The target is a D-alanyl carrier protein from Eubacteriales. Its binding site is a largely helical surface where acidic side chains surround hydrophobic ones, and a 79-residue minibinder faces it with two helices.

Target sequence: MQEKLIDILERICEDEVVREDLDLDLFEAGLLDSLGFTELLVDIEDTFGIVISPSEVEREEMATANKILALLAERG

Starting binder: SNPPPNSPAGIKRRLAAAKKKLVNLKKRLAYRQRKYRELMKQPESAYVARMGKARRELIPLLKAEIPEYKVLIAELEAA

Structure prediction before any mutation:
């Protein structure tokens, strides 16, 4: 799960820092925006079969790789 | 942030970031187009229909951002 999620994030953000700092806030760093967030949700469903609606989560709940992993573990 | 955004150093910084983002957007677009083609080869299903629609909505959004960054780069190079 963790390696696949990090691969998704690096593809969308195109920055290796997402592998190095799993607590980096991706929105504050400018690496993720609303379009990239939509791509993330699509890729999460494609990879893990987990459906997350944009309306059901606050972006802060998914702002770091570790927060996303925690959400997926809860949902998975 | 570091230098003021309209200072010479700030402009150089913004130009580098914009060029990097344009390269990133082009790669993301190619990826979404490839994934869409691969998905559409699968047998019809509720999943294929939903994910096909999602990808069809993403592709135009990525395409629309590319010219915005091209304009920004041109403006920063002229400054």

All structures and binding outcomes here are computed, not measured. Each mutant is made from the baseline, the best design so far, and compared with it.

## Mutant 1

Problem: Would Met51→His in helix 2 make the binder better?

Solution: Probably not; predicted binding is far worse. Methionine rests against target Val42, Glu45 and Asp46, whereas the histidine mutant cannot be placed reliably. A rigid, polar ring may fit poorly where a flexible chain lay.

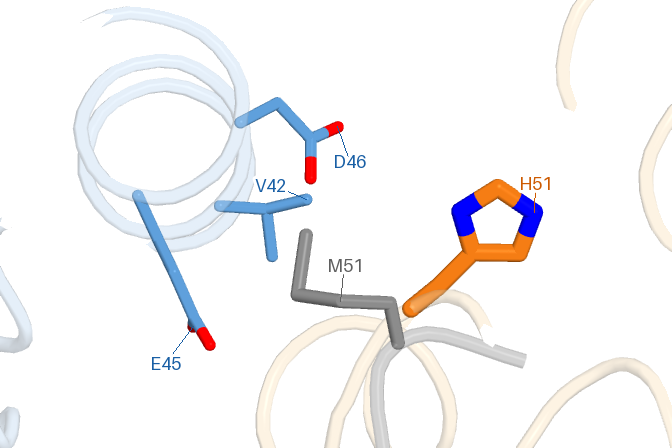
Met51→His near target Val42, Glu45 and Asp46, with the old side chain gray, the new one orange and target residues blue. Each close-up shows one of several predicted models, with close polar atoms joined by dashes; the discussion ignores those that don't recur across predictions.

## Mutant 2

Problem: Is it true that Arg55→Tyr in binder helix 2 would leave binding unaffected?

Solution: No, predicted binding rises. A salt bridge to target Asp46 gives way to packing against target Val42, and covering that hydrophobic side chain with a ring may be worth more than the charge pair. This mutant becomes the baseline.

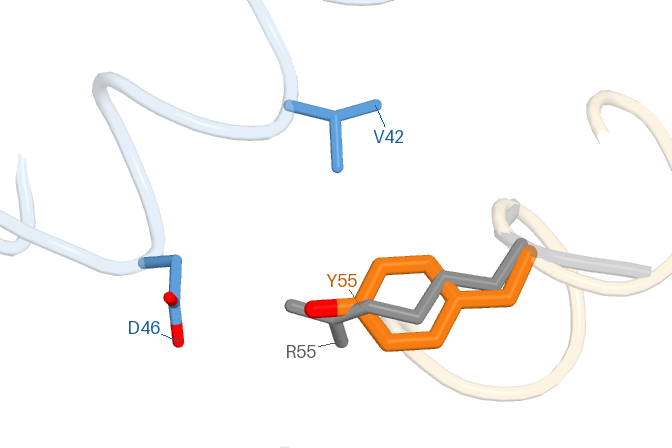
Arg55→Tyr beside target Val42 and Asp46.

## Mutant 3

Problem: How does Gln42→Arg, in the binder's loop, stack up against the baseline?

Solution: Behind it, in the prediction. Neither side chain touches the target steadily, and although binder Tyr47 gains packing against target Glu45, the contacts do not explain the decline.

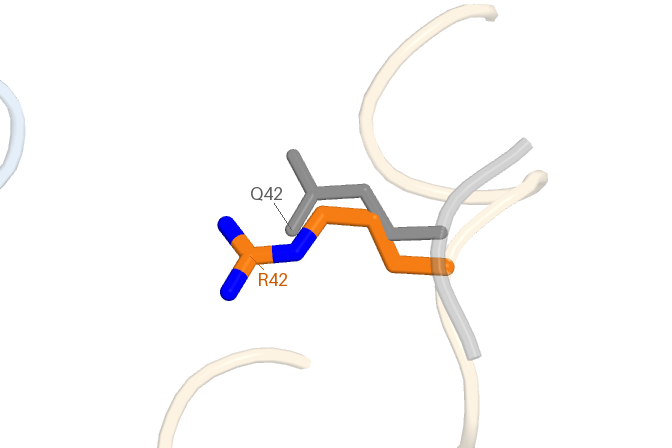
Gln42→Arg, with no target residue close enough to draw.

## Mutant 4

Problem: Does Pro60→Ala in helix 2 reduce the binder's hold on the target?

Solution: No, the predicted hold becomes firmer. Neither residue makes steady target contact, and binder Lys20, Arg32 and Tyr47 even lose polar links to target Asp15, Glu39 and Asp46, respectively. Proline disrupts helical hydrogen bonding, so alanine may help by regularizing the helix. The baseline now carries Tyr55 and Ala60.

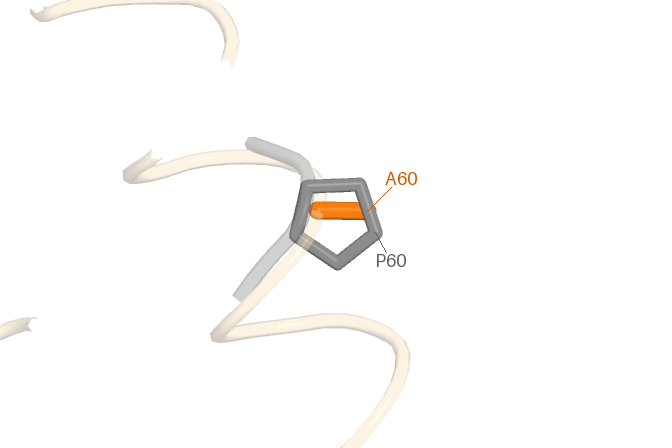
Pro60→Ala, with no target residue near enough to show.

## Mutant 5

Problem: Would Tyr31→His in helix 1 improve the binder?

Solution: Probably not; predicted binding looks unchanged. Both rings lie against target Arg11 and hydrogen-bond to it, so histidine appears to do the same job. The baseline keeps tyrosine.

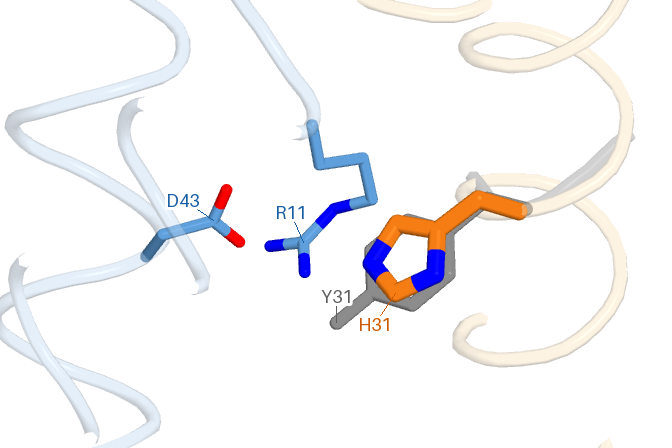
Tyr31→His with target Arg11 and Asp43.

## Mutant 6

Problem: Is it true that Arg28→Glu in binder helix 1 would make no difference to binding?

Solution: No, predicted binding drops sharply. Arginine packs against target Ile12 and forms a salt bridge with target Glu39, while the mutant has no dependable bound arrangement. Reversing the charge probably turns attraction into repulsion.

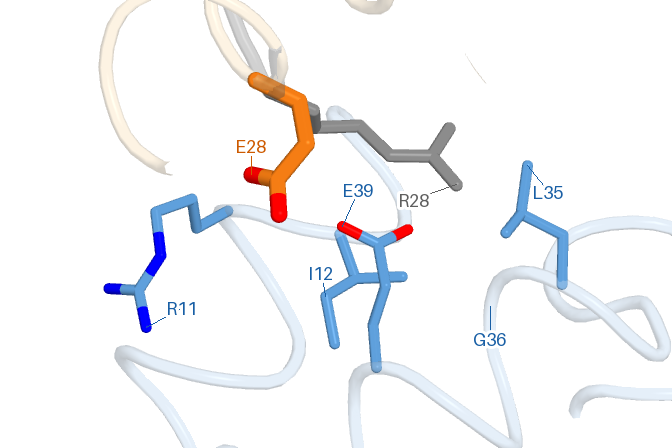
Arg28→Glu laid onto the baseline's pose, near target Arg11, Ile12, Leu35 and Glu39.

## Mutant 7

Problem: How does Leu58→Met in binder helix 2 compare with the baseline?

Solution: It is predicted to fall behind. Methionine keeps leucine's contacts with target Thr38, Glu39 and Val42 and also reaches target Leu35, but binder Met51 loses its packing against target Glu45. Branched leucine may fit more snugly, even though methionine reaches further.

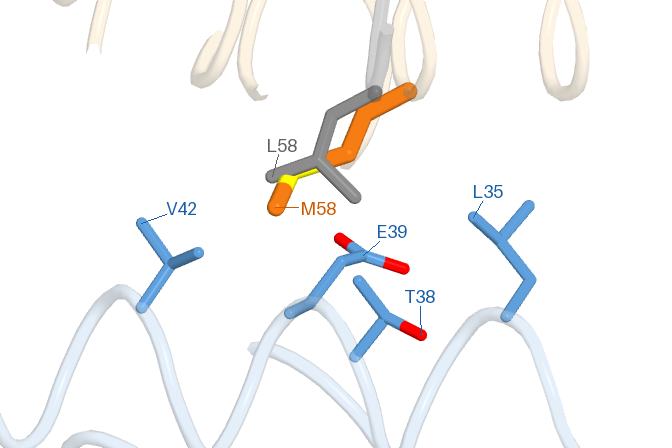
Leu58→Met among target Leu35, Thr38, Glu39 and Val42.

## Mutant 8

Problem: Does Arg28→Met loosen the binder's hold?

Solution: Yes, the modelled hold is greatly reduced. Methionine touches target Arg11 and Glu39 but gives up the Glu39 salt bridge and the Ile12 packing, and binder Asn24 loses its hydrogen bond to the target Ile12 backbone. Binder Arg32 pairs with Glu39 without making up the loss. Together with the glutamate result, this suggests that position 28 needs positive charge as well as length.

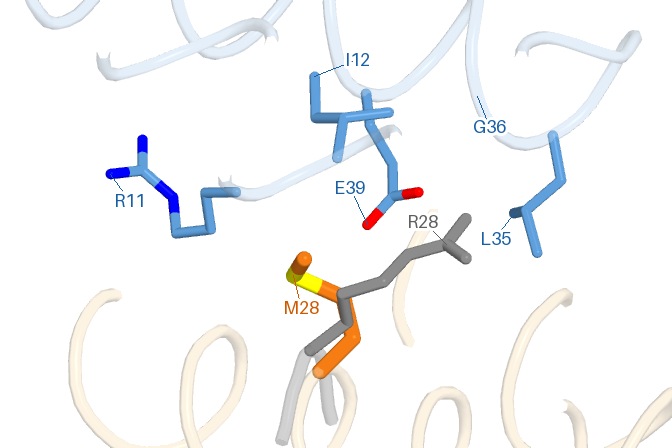
Arg28→Met near target Arg11, Ile12, Leu35 and Glu39.

## Mutant 9

Problem: Would Ala54→Ser in helix 2 make a better binder?

Solution: Probably not; computed binding is about the same. Either small side chain only grazes target Val42, and the added hydroxyl finds no target partner. Alanine stays.

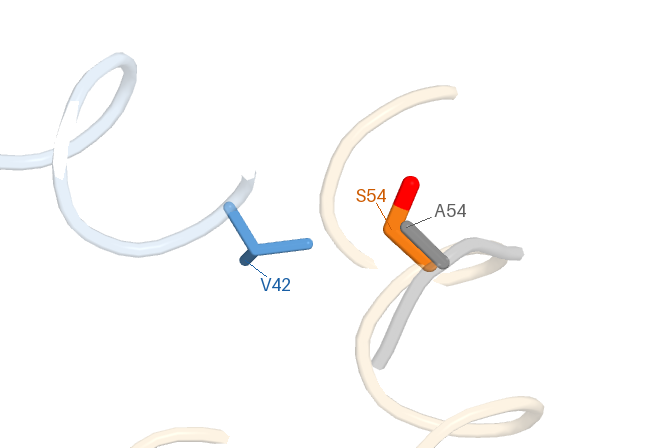
Ala54→Ser beside target Val42.

## Mutant 10

Problem: Is it true that binding would be unaffected by Leu62→Arg in binder helix 2?

Solution: No, it is predicted to fall steeply. Arginine keeps contact with target Leu35 and adds a salt bridge to target Glu39, but binder Asn24 and Lys27 lose their links to target Ile12 and Glu14, respectively. A charge beside hydrophobic Leu35 may be costly and may disturb how helix 1 sits.

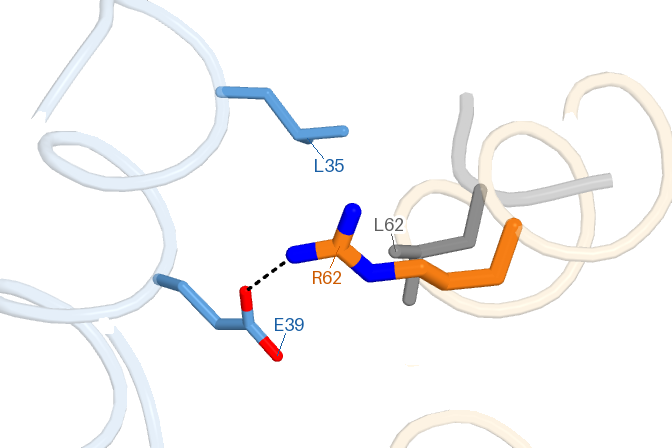
Leu62→Arg with target Leu35 and Glu39.

## Mutant 11

Problem: How does the binder's Leu58→Ala mutant measure up to the baseline?

Solution: Far behind, by prediction. Leucine spans target Thr38, Glu39 and Val42, whereas alanine yields no trustworthy model of the complex. Its lone methyl probably leaves a gap at the center of the interface. Given the methionine result, both size and shape seem to matter.

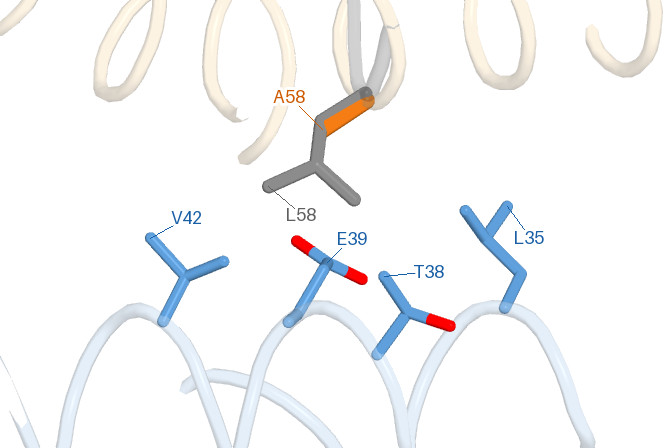
Leu58→Ala laid onto the baseline's pose, with target Leu35, Thr38, Glu39 and Val42.

## Mutant 12

Problem: Does Lys20→Arg in helix 1 weaken the binder's grip?

Solution: No, the predicted grip is essentially unaffected. Lysine just brushes target Glu14 and arginine makes no lasting contact, so this position seems peripheral. Lysine is retained.

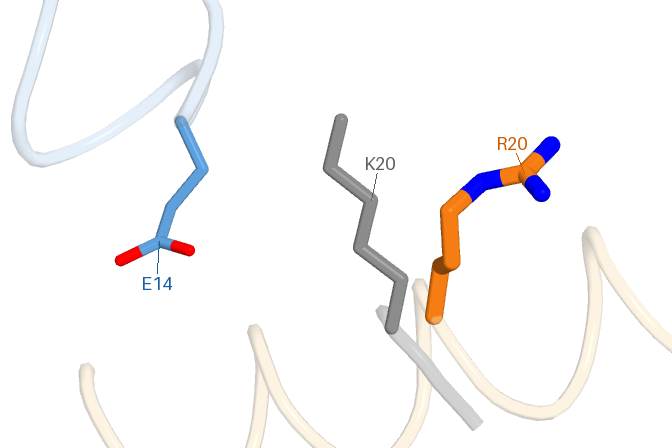
Lys20→Arg near target Glu14.

## Mutant 13

Problem: Would Met51→Tyr make the binder better?

Solution: Probably not; modelled binding is far worse. In this baseline methionine lies against target Glu45, while tyrosine packs against target Glu45 and Asp46 and hydrogen-bonds to Glu45. These added contacts do not explain the loss, but histidine's similar result suggests that rings suit this position poorly.

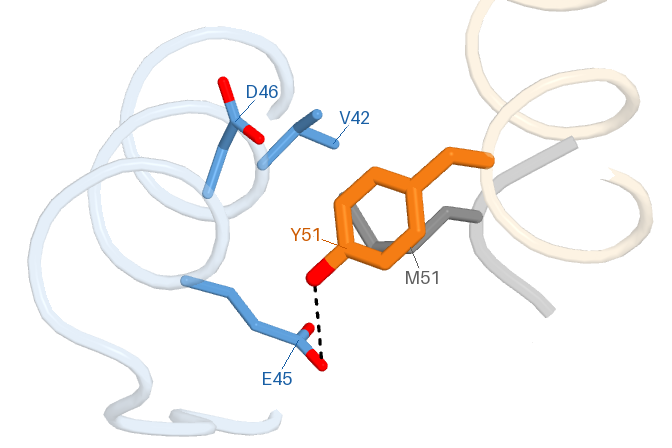
Met51→Tyr with target Val42, Glu45 and Asp46.

## Mutant 14

Problem: Is it true that Lys35→Tyr in binder helix 1 would leave binding as it is?

Solution: No, binding is expected to drop. The salt bridge to target Asp46 becomes a hydrogen bond and packing, while binder Asn24 and Arg28 lose contacts with target Ile12, and binder Lys27 its bridge to target Glu14. The neutral ring may be a poorer partner for the acid and may shift the helix.

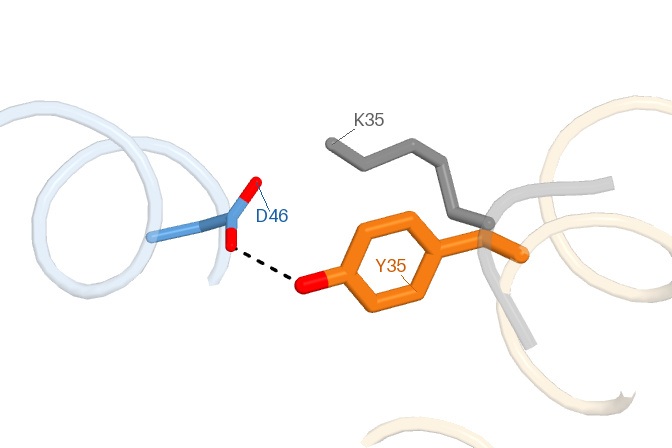
Lys35→Tyr beside target Asp46.

## Mutant 15

Problem: How does Arg32→His in binder helix 1 stack up against the baseline?

Solution: Roughly level in predicted binding. Histidine replaces the salt bridge to target Asp43 with a hydrogen bond and settles against target Glu39, while several other contacts rearrange. A full positive charge seems dispensable here. The substitution is not carried forward.

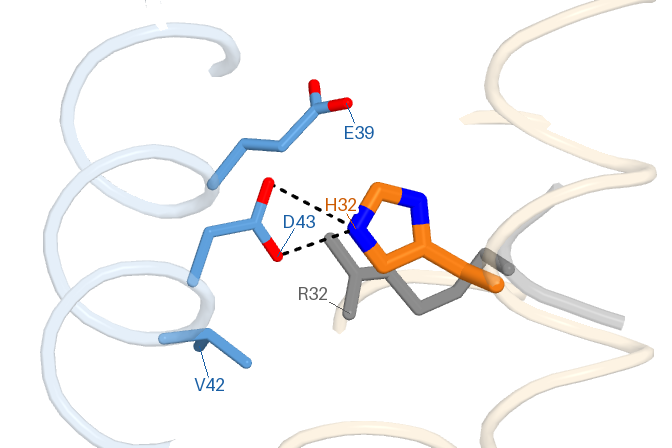
Arg32→His near target Glu39, Val42 and Asp43.

## Mutant 16

Problem: Does Arg50→Ser in helix 2 reduce how well the binder holds on?

Solution: Yes, the computed hold is reduced. Arginine forms a salt bridge with target Glu45, whereas short, neutral serine makes no steady contact. The missing charge pair is the likely cause.

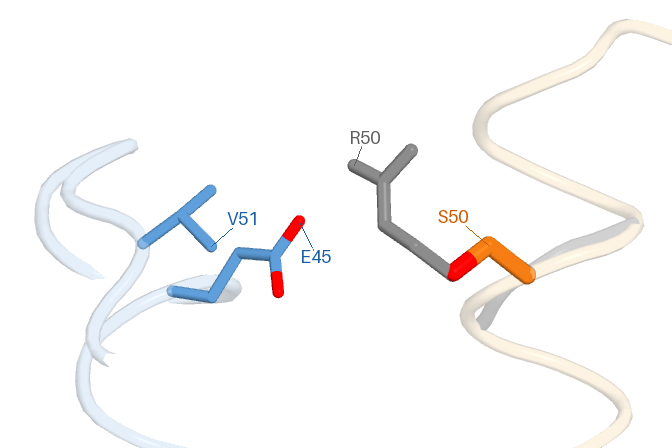
Arg50→Ser with target Glu45 and Val51.

## Mutant 17

Problem: Would Arg32→Gln improve the binder?

Solution: Probably, yes; predicted binding is better. In place of arginine's salt bridge to target Asp43, glutamine hydrogen-bonds to both target Glu39 and Asp43 and packs against Glu39. Elsewhere, binder Arg28 and Glu65 gain packing against target Glu39 and Leu35, respectively, and binder Leu58 leaves target Thr38. Histidine brings those same shifts without a benefit, so the amide's ability to bond to both acids may be the difference. This mutant becomes the baseline.

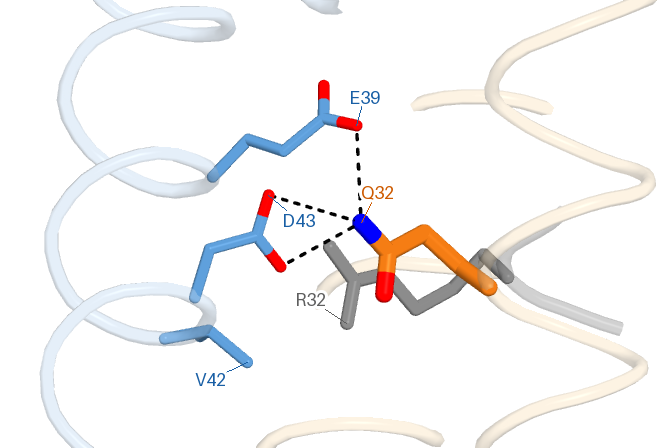
Arg32→Gln near target Glu39, Val42 and Asp43.

## What the target wants

The best design combines Arg55→Tyr, Pro60→Ala and Arg32→Gln. It is predicted to bind far better than the start, with a confidently modelled interface.

Final binder: SNPPPNSPAGIKRRLAAAKKKLVNLKKRLAYQQRKYRELMKQPESAYVARMGKAYRELIALLKAEIPEYKVLIAELEAA

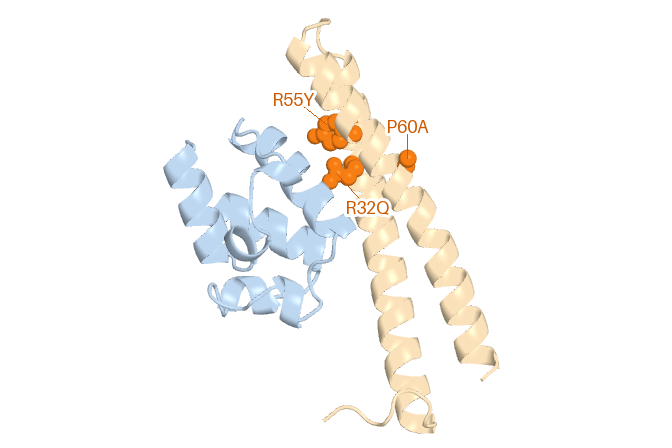
The final complex, with the target pale blue, the binder pale orange and the substituted side chains Gln32, Tyr55 and Ala60 as orange spheres.

On binder helix 2, the predictions favor closely fitted hydrophobic side chains: Leu58 against target Glu39 and Val42, Leu62 against target Leu35, and flexible Met51 along target Glu45 and Asp46. Binder Tyr55 covers target Val42 and, in the final model, also hydrogen-bonds to target Asp46. Alanine is preferred to proline at binder position 60, although it has no steady target contact.

Around this core, they favor positive charges at particular places: binder Arg28 for target Glu39, binder Lys35 for target Asp46, and binder Arg50 for target Glu45. At binder position 32, neutral glutamine does best of the residues tried, and at position 31 either tyrosine or histidine serves against target Arg11. Binder positions 20 and 54 tolerate the conservative substitutions tested.

The predictions disfavor rings at binder position 51, a smaller or more flexible side chain at 58, arginine at 62 or at loop position 42, and loss of positive charge at 28, 35 or 50. Although the site is acidic, an extra positive charge or an extra contact does not by itself improve predicted binding.